KaiB is a core protein of the bacterial circadian clock. The site addressed here is a helix and its neighbouring loops, and the binder was an antibody Fv made of a heavy (VH) and a light (VL) variable domain.

Target sequence: MRVTMASPRAAGAEIWELRLYVADRSPNCLLALANLEDACEKYLAGRYQLEVVDLQKDPRRAADDQILAVPTLVRRLPEPVRKVVGDLSDTDRLLAGLQLRRIDGAT

Starting design: VH: EVQLQQSGPELVKPGASVKMSCKASGYTSTHFVSHWNKQSHGKSLEWIGYILDGIRDIGYNHKFKGKATLTVDKSSSTAYMDVRTLTSEDSAVYYCGRLTKDPTLYWGQGTTLTVSS VL: DVLMTQTPLSLPVSLGDQASISCRSSQTLLDSNGDIWLEWYLQKPGQSPKLLIYKASNRNSGVPDRFSGSGSGTDFTLKISRVEAEDLGVYYCFQTLHLPYTFGGGTKLEIK

Predicted starting complex, target first:
Amino acid sequence: MRVTMASPRAAGAEIWELRLYVADRSPNCLLALANLEDACEKYLAGRYQLEVVDLQKDPRRAADDQILAVPTLVRRLPEPVRKVVGDLSDTDRLLAGLQLRRIDGAT
Amino acid sequence: EVQLQQSGPELVKPGASVKMSCKASGYTSTHFVSHWNKQSHGKSLEWIGYILDGIRDIGYNHKFKGKATLTVDKSSSTAYMDVRTLTSEDSAVYYCGRLTKDPTLYWGQGTTLTVSS
Amino acid sequence: DVLMTQTPLSLPVSLGDQASISCRSSQTLLDSNGDIWLEWYLQKPGQSPKLLIYKASNRNSGVPDRFSGSGSGTDFTLKISRVEAEDLGVYYCFQTLHLPYTFGGGTKLEIK
């Protein structure tokens, strides 16, 4: 099953391409989905596309990004490719892993 | 911290539908995963399904597909379950649950459904 | 679906006894990360189930240390070292690795 979380289209904005690899819907995988949506809407609103890849349903997709554990978030764009493993519950670790920084004071 | 309040008991006739609610308070996240469970009197629990409110990712136990419909209202932090074409076998206590920061569920107090002719 | 088999169905005890409850799954509950998705719940009459143990062996907050869980693949055990009156009720194991999530049939811990 493929779940897409699409932001409203923003004219001229660079779109981040994200994949979240899961195997079935264990609590870690469900929590990762929820945490990812929170982060994407807060920091990437209007600038991302998210694909959810279920490796139980399509195990060969693990080779696309060399996935060894689930859940794993992959930023495909912008390059270079980055991965974050786990339930994504620590926002600072998630942002650091994606090389996405919140500027303090939103300046 | 998270508190789940389910709607009150329901007494309904066979063939009808019922819509139950589960409202959360004390949430620290804007997104949540809702689960639903059924427990017939004197029996074990059966997992019905889950719904993730933001991306509308929904998974049903095959035993309840077509019988139960899960929805959410994100603005009120309320999950709903509609159970249709009721029979006496649907008489049960229905529990909602939520994942938030932990991979464990917070449970509501239960909604008792009695289907009687 | 993953079948969860609990034994015994009923476990009569005296207060202060050790109790041991078994749960067997028809598939491994160990994921590729090394996590084990097996939970134990206690349900007292008229109440919602209460989480005791998560990931097979971790006590939930506020759960007394007389409760311990073990197991690693398909065979799981909940032990209560000294049964107290507040421990009486029905215990359920619950797997959350494979959809649909499934519960065991329950073990009633009751006074002899």

All structures and all changes in binding described here came from computation, and none was checked by experiment. Residues are numbered sequentially along each chain, not by an antibody scheme. Binder residues carry VH or VL, and residues without a prefix belong to KaiB.

At the start, the VH loops lay along the helix, meeting P27, L30, L33 and A34 as well as the acidic E37 and D38. VL covered the end near D24, R25 and S26 and reached across to V70. Each variant was built on the incumbent, the best design so far, and compared with it.

## Variant 1: VH L52F + VL L99I

VH L52, in CDR-H2, rested on L33 and A34. VL L99, in CDR-L3, lay against D24 and R25 and hydrogen-bonded to D24 through its backbone. In silico, the variant's affinity was on par with the incumbent's, so the starting design stayed.

The phenylalanine extended to E37, while the isoleucine reproduced the leucine's contacts. Both sites apparently tolerated another hydrophobic shape, with no net benefit.

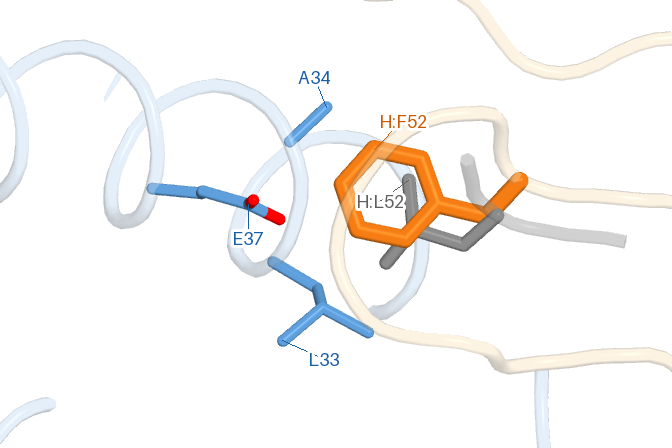
VH L52F beside KaiB L33, A34 and E37, with the old side chain in gray, the new one in orange and target residues in blue. In every panel, a dashed line is a polar contact in that particular model; the description keeps to bonds found in a majority of the models.

## Variant 2: VH Y50L + VH D102M

VH Y50 hydrogen-bonded to R25 and packed against R25 and L30, whereas VH D102 had no stable contact. We would expect this variant to bind about as well as the incumbent, and it was not kept.

The leucine retained only L30, and the methionine found no partner. VL L99 let go of D24, but VL L97 picked up D24 and a backbone hydrogen bond with R25, which may have compensated.

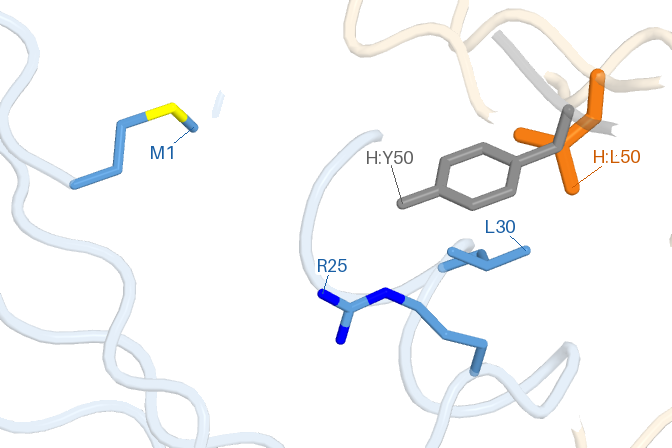
VH Y50L with KaiB R25 and L30.

## Variant 3: VH H31S + VH L52V

VH H31, in CDR-H1, lay against E37 and D38 and hydrogen-bonded to D38. VH L52 covered L33 and A34. Binding after these replacements was predicted to be stronger, and the variant became the incumbent.

The serine packed against A34 and hydrogen-bonded to both E37 and D38, while the valine kept the leucine's partners. Smaller side chains may have let the loops settle against the helix, with a hydroxyl well suited to its carboxylates, though neither replacement was tested alone.

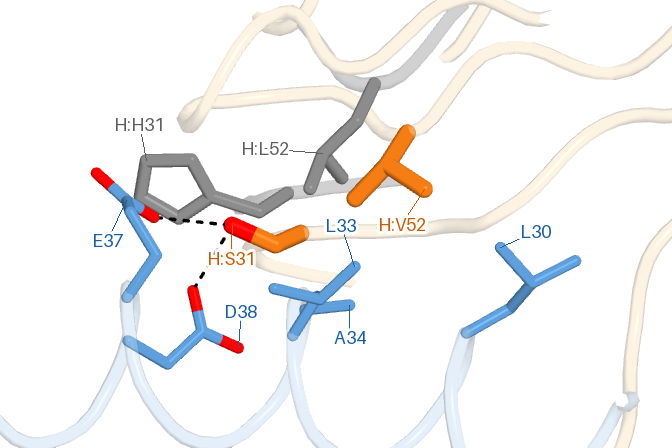
VH H31S and VH L52V with KaiB L33, A34, E37 and D38.

## Variant 4: VL N33Y + VL T96W

VL N33, in CDR-L1, touched A69 and hydrogen-bonded to the backbone of V70. VL T96 sat against P27. Scoring suggested essentially unchanged binding, and the incumbent stood.

The tyrosine spread over A69, V70, P71, V85 and G86, bonding to the backbones of P71 and G86, and the tryptophan stayed on P27. However, VH V52 lost L33 and VH L99 lost P27, so gains at the edge may have been offset at the centre.

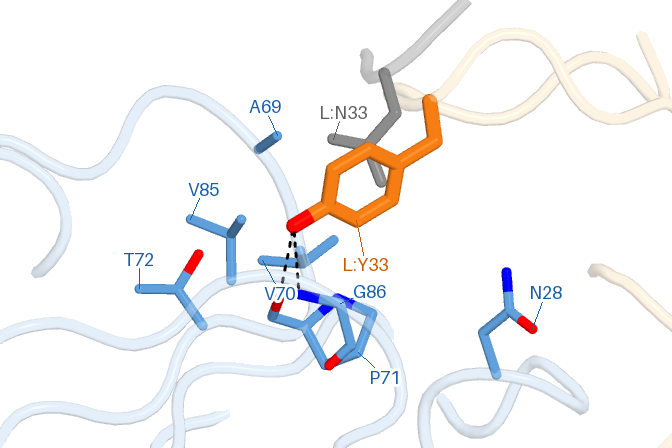
VL N33Y with KaiB A69, V70, P71, V85 and G86.

## Variant 5: VH S29K + VH K101D

VH S29 had no consistent partner, and VH K101, in CDR-H3, only grazed L31, D87 and S89. The variant's computed affinity improved over the incumbent's, and both replacements were carried forward.

The new lysine hydrogen-bonded to N35, and the aspartate lay against S89. A long, positively charged side chain plausibly suited the acidic end of the helix. The contacts offered little explanation for any contribution from the aspartate.

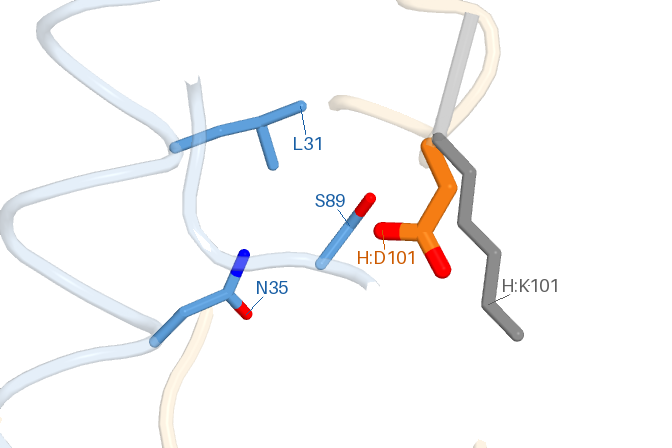
VH K101D with KaiB L31, N35 and S89.

## Variant 6: VH V33R + VL N33F

VH V33 packed against L30, and VL N33 bonded to the V70 backbone. We would expect far weaker binding from this variant than from the incumbent, and it was discarded.

The complex could not be modelled reliably, so no new contacts could be read. Since an aromatic ring had been tolerated at VL 33 in variant 4, the likelier cause was a large, charged arginine forced against hydrophobic L30. Phenylalanine lacks tyrosine's hydroxyl, however, and could have shared the blame.

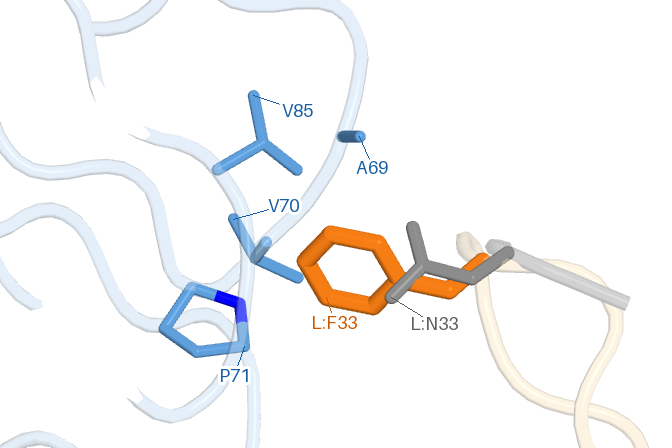
VL N33F, laid onto the earlier design's pose, with KaiB A69, V70, P71 and V85.

## Variant 7: VH D57Y + VH P103D

VH D57 formed a salt bridge with R25 and touched L33, while VH P103 rested on P27. Predicted binding after these replacements was weaker, leaving the incumbent in place.

The tyrosine still met R25 and L33, but an ordinary hydrogen bond took the place of the charge pair. The new aspartate touched P27 and N28 and came close to the similarly charged D87. Either the lost attraction or the added repulsion could have been responsible.

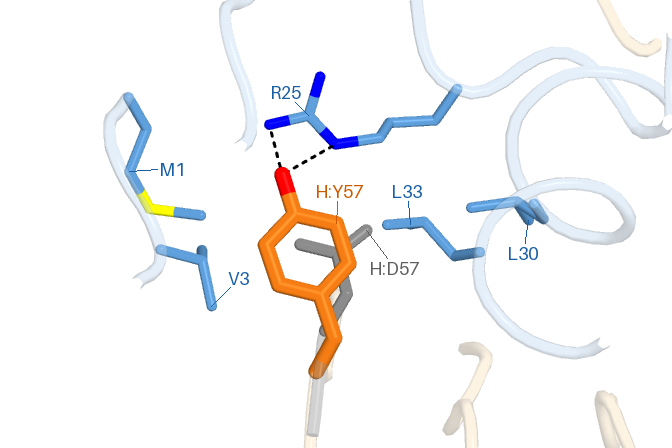
VH D57Y with KaiB R25, L30 and L33.

## Variant 8: VH T30P + VH T104F

VH T30 hydrogen-bonded to D38, and VH T104 made no lasting contact. Scoring pointed to about the same binding, so neither replacement was adopted.

The proline lay against D38 without bonding to it, and the phenylalanine did not engage KaiB. VH S31 also lost its bond to E37, and VH P103 left P27. The threonine's hydrogen bond therefore seemed dispensable in this setting.

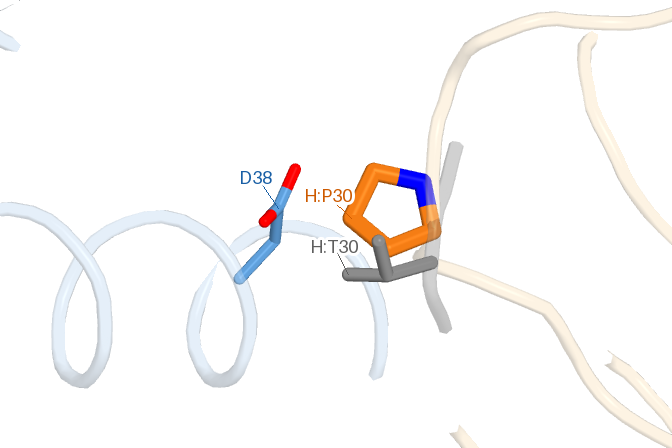
VH T30P with KaiB D38.

## Variant 9: VH D53S + VH I55L

VH D53 had no steady partner in the incumbent, although in the starting design it had sat near the like-charged E37. VH I55 packed against L33 and E37. In silico, affinity rose above the incumbent's, and this variant took over.

The serine hydrogen-bonded to E37, as did the backbones of VH G54 and VH L55, and the leucine also reached L50. Exchanging an acid for a neutral donor probably let CDR-H2 close around E37, while the leucine extended the hydrophobic contact. Their separate shares remained unknown.

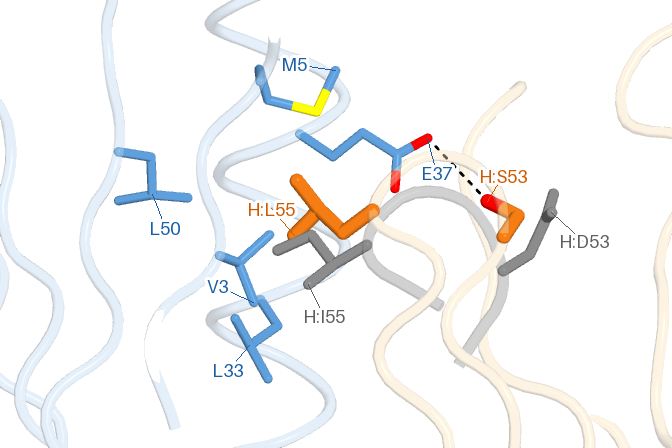
VH D53S and VH I55L with KaiB L33, E37 and L50.

## Variant 10: VH L55P + VH D57G

VH L55 covered L33, E37 and L50 and bonded to E37 through its backbone. VH D57 paired with R25. We would expect this variant to bind much more weakly, and the incumbent was retained.

Proline, which has no backbone NH to donate, kept only a packing contact with E37, and the glycine merely brushed L33. VH R56 formed a salt bridge with E37, but that apparently could not make up for losing the hydrophobic contacts and the R25 pairing.

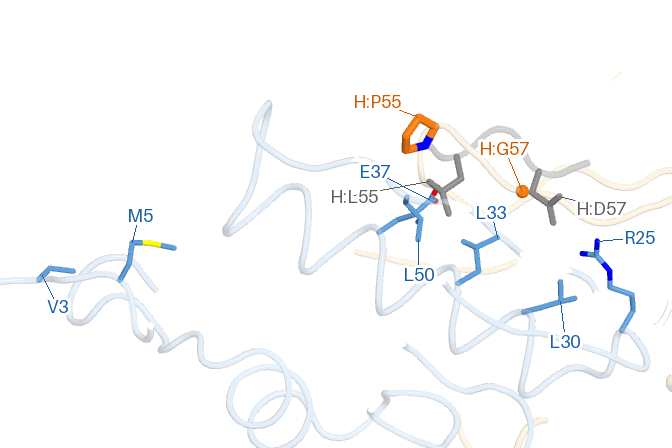
VH L55P and VH D57G with KaiB R25, L33, E37 and L50.

## Variant 11: VH Y50F + VL L99F

VH Y50 lay against R25 and L30 and hydrogen-bonded to R25. VL L99 contacted both D24 and R25. Binding after these replacements was modelled as far weaker, and they were dropped.

VH F50 kept its packing but lost the hydrogen bond, VL F99 lost D24, and VH S53 released E37. Variant 2 had given up similar contacts around R25 and D24 without a predicted penalty, so those losses alone were an incomplete explanation. The bulky ring at VL 99 may have fitted poorly, and no compensating contacts from VL L97 appeared this time.

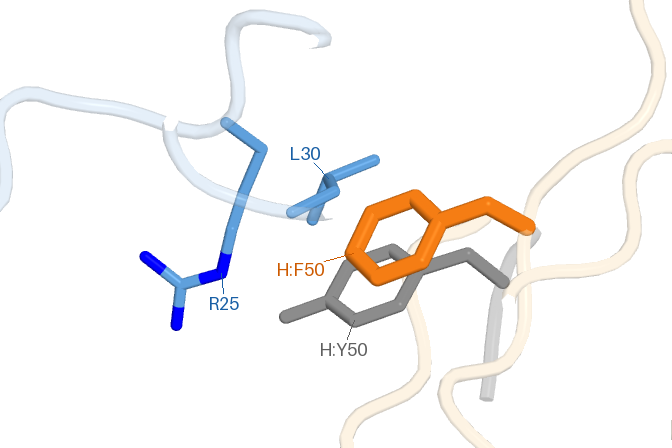
VH Y50F with KaiB R25 and L30.

## Variant 12: VH L99F + VL T96S

VH L99, in CDR-H3, sat on P27, L30 and L31, with VL T96 also against P27. Scoring suggested much poorer binding, and the incumbent remained.

Both new residues kept the same partners, so local contacts did not explain the drop. Farther off, VH S31 loosened its hold on D38 and VH S53 lost its bond to E37. A larger ring at the centre may have displaced the helix, though the serine's role could not be excluded.

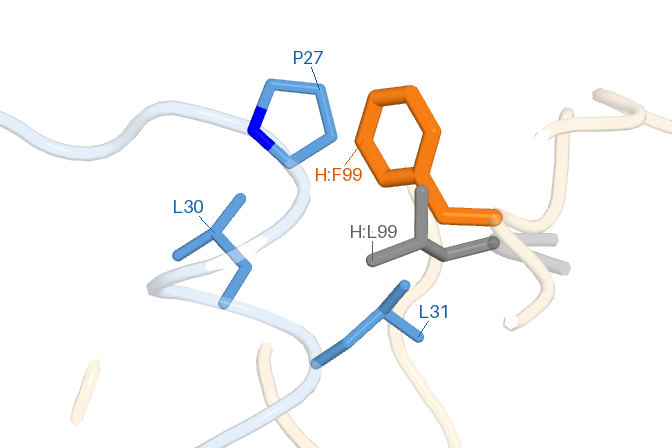
VH L99F with KaiB P27, L30 and L31.

## Variant 13: VH G54N + VH D101P

VH G54 bonded to E37 through its backbone, and VH D101 only skimmed L31 and D87. The variant's calculated affinity declined relative to the incumbent's, and it was set aside.

The asparagine added its own hydrogen bond to E37, but that of VH S53 disappeared. The proline remained as peripheral as the aspartate. Replacing a flexible glycine or introducing a rigid proline could each have strained a loop.

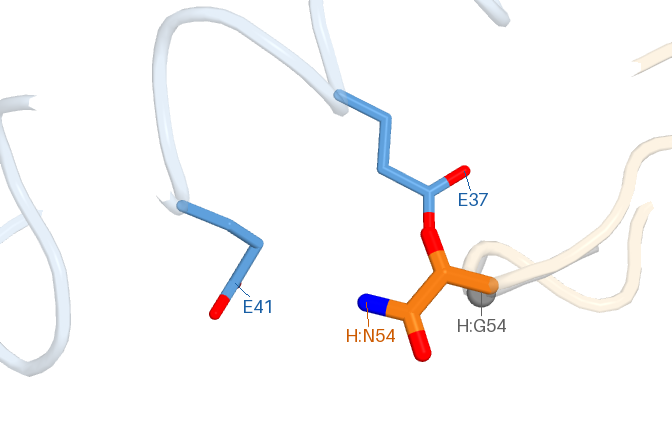
VH G54N with KaiB E37 and E41.

## Variant 14: VH G54R + VH D57Q

VH G54 offered E37 a backbone hydrogen bond, and VH D57 held R25 by charge. We would expect weaker binding here than for the incumbent, which was kept.

The arginine preserved the backbone bond and formed a salt bridge with E41. The glutamine lost R25 and only grazed KaiB's V52, and the framework residue VH K74 lost its salt bridge with E37. As in variants 7 and 10, removal of the VH 57 charge accompanied a predicted decline, suggesting that this pairing mattered.

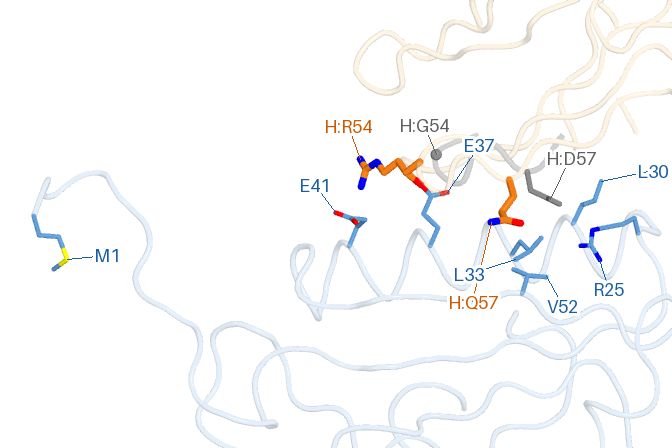
VH G54R and VH D57Q with KaiB R25, E37, E41 and V52.

## Variant 15: VH D101Y + VL H98Y

VH D101 lay at the fringe of L31 and D87, and VL H98 at the fringe of D24. Binding after these replacements was predicted to weaken, so the incumbent stayed.

Neither tyrosine found a firm partner, with VL Y98 just brushing Q56. Meanwhile VH S53 lost E37, VH L55 lost L50, and VL D31 approached the like-charged D24. The effect was probably indirect, through a shift in the fit.

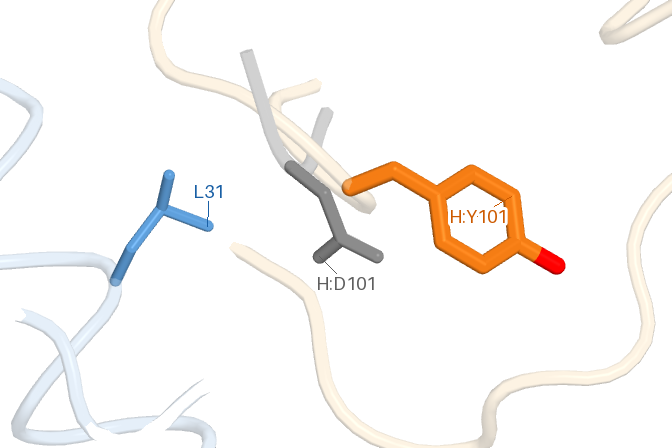
VH D101Y with KaiB L31.

## Variant 16: VH S53M + VH D101V

VH S53 hydrogen-bonded to E37, while VH D101 made only glancing contact with L31 and D87. Scoring indicated poorer binding, and the variant was not adopted.

The methionine scarcely reached E37, and the valine scarcely reached S89. The backbone bonds from VH G54 and VH L55 to E37 vanished too. A bulky nonpolar residue likely disrupted the donors around this carboxylate, although the valine may also have contributed.

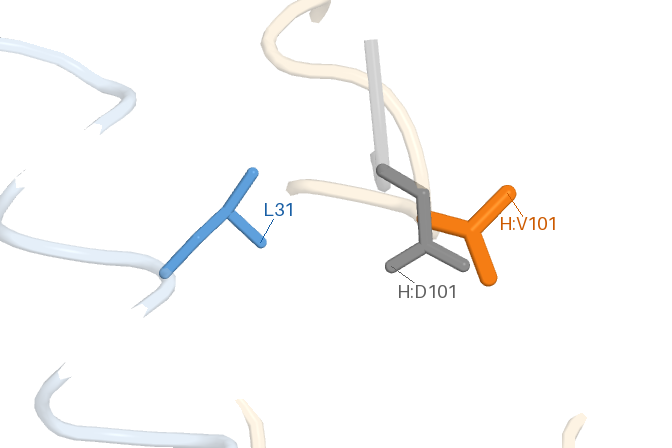
VH D101V with KaiB L31.

## What the predictions favor for KaiB

The best design overall was variant 9, with a confidently modelled interface and far stronger predicted binding than the start. It carried VH S29K + H31S + L52V + D53S + I55L + K101D, with VL unchanged.

Final design: VH: EVQLQQSGPELVKPGASVKMSCKASGYTKTSFVSHWNKQSHGKSLEWIGYIVSGLRDIGYNHKFKGKATLTVDKSSSTAYMDVRTLTSEDSAVYYCGRLTDDPTLYWGQGTTLTVSS VL: DVLMTQTPLSLPVSLGDQASISCRSSQTLLDSNGDIWLEWYLQKPGQSPKLLIYKASNRNSGVPDRFSGSGSGTDFTLKISRVEAEDLGVYYCFQTLHLPYTFGGGTKLEIK

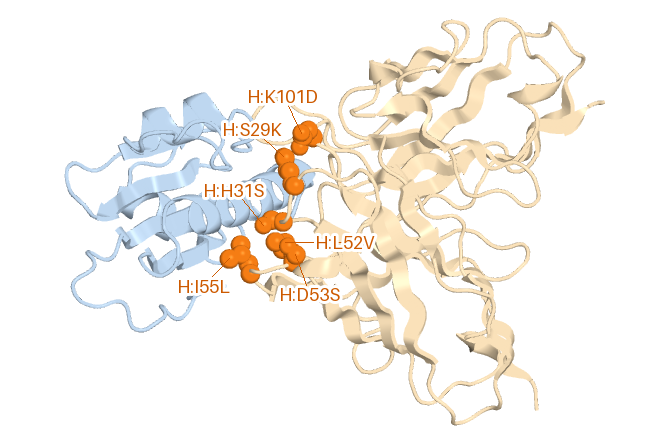
The whole final complex, with KaiB in pale blue, the binder in pale orange and side chains that differ from the start as orange spheres.

Because replacements came in pairs, preferences at single positions remain inferences. Around the acidic E37 and D38, the predictions favored small, neutral hydrogen-bond donors: serines at VH 31 and VH 53, backed by the backbone of VH G54 and VH L55. Lysines flanked them, VH K29 at N35 and VH K74 at E37.

Along the hydrophobic face of P27, L30, L31, L33 and A34, extending to L50, they favored modest aliphatic side chains at VH 33, 52, 55 and 99. VH P103, VL W37 and VL T96 completed the cover of P27. At R25 they favored an aspartate at VH 57, with VH Y50, VL L99 and VL Y101 alongside. They also preferred aspartate at VH 101, for reasons the contacts did not reveal.

The predictions argued against arginine facing L30, acids near E37 or D87, phenylalanine at position 99 of either chain, and bulk or proline at VH 53 to 55. Extra contacts at the rim brought no predicted gain when central ones were lost.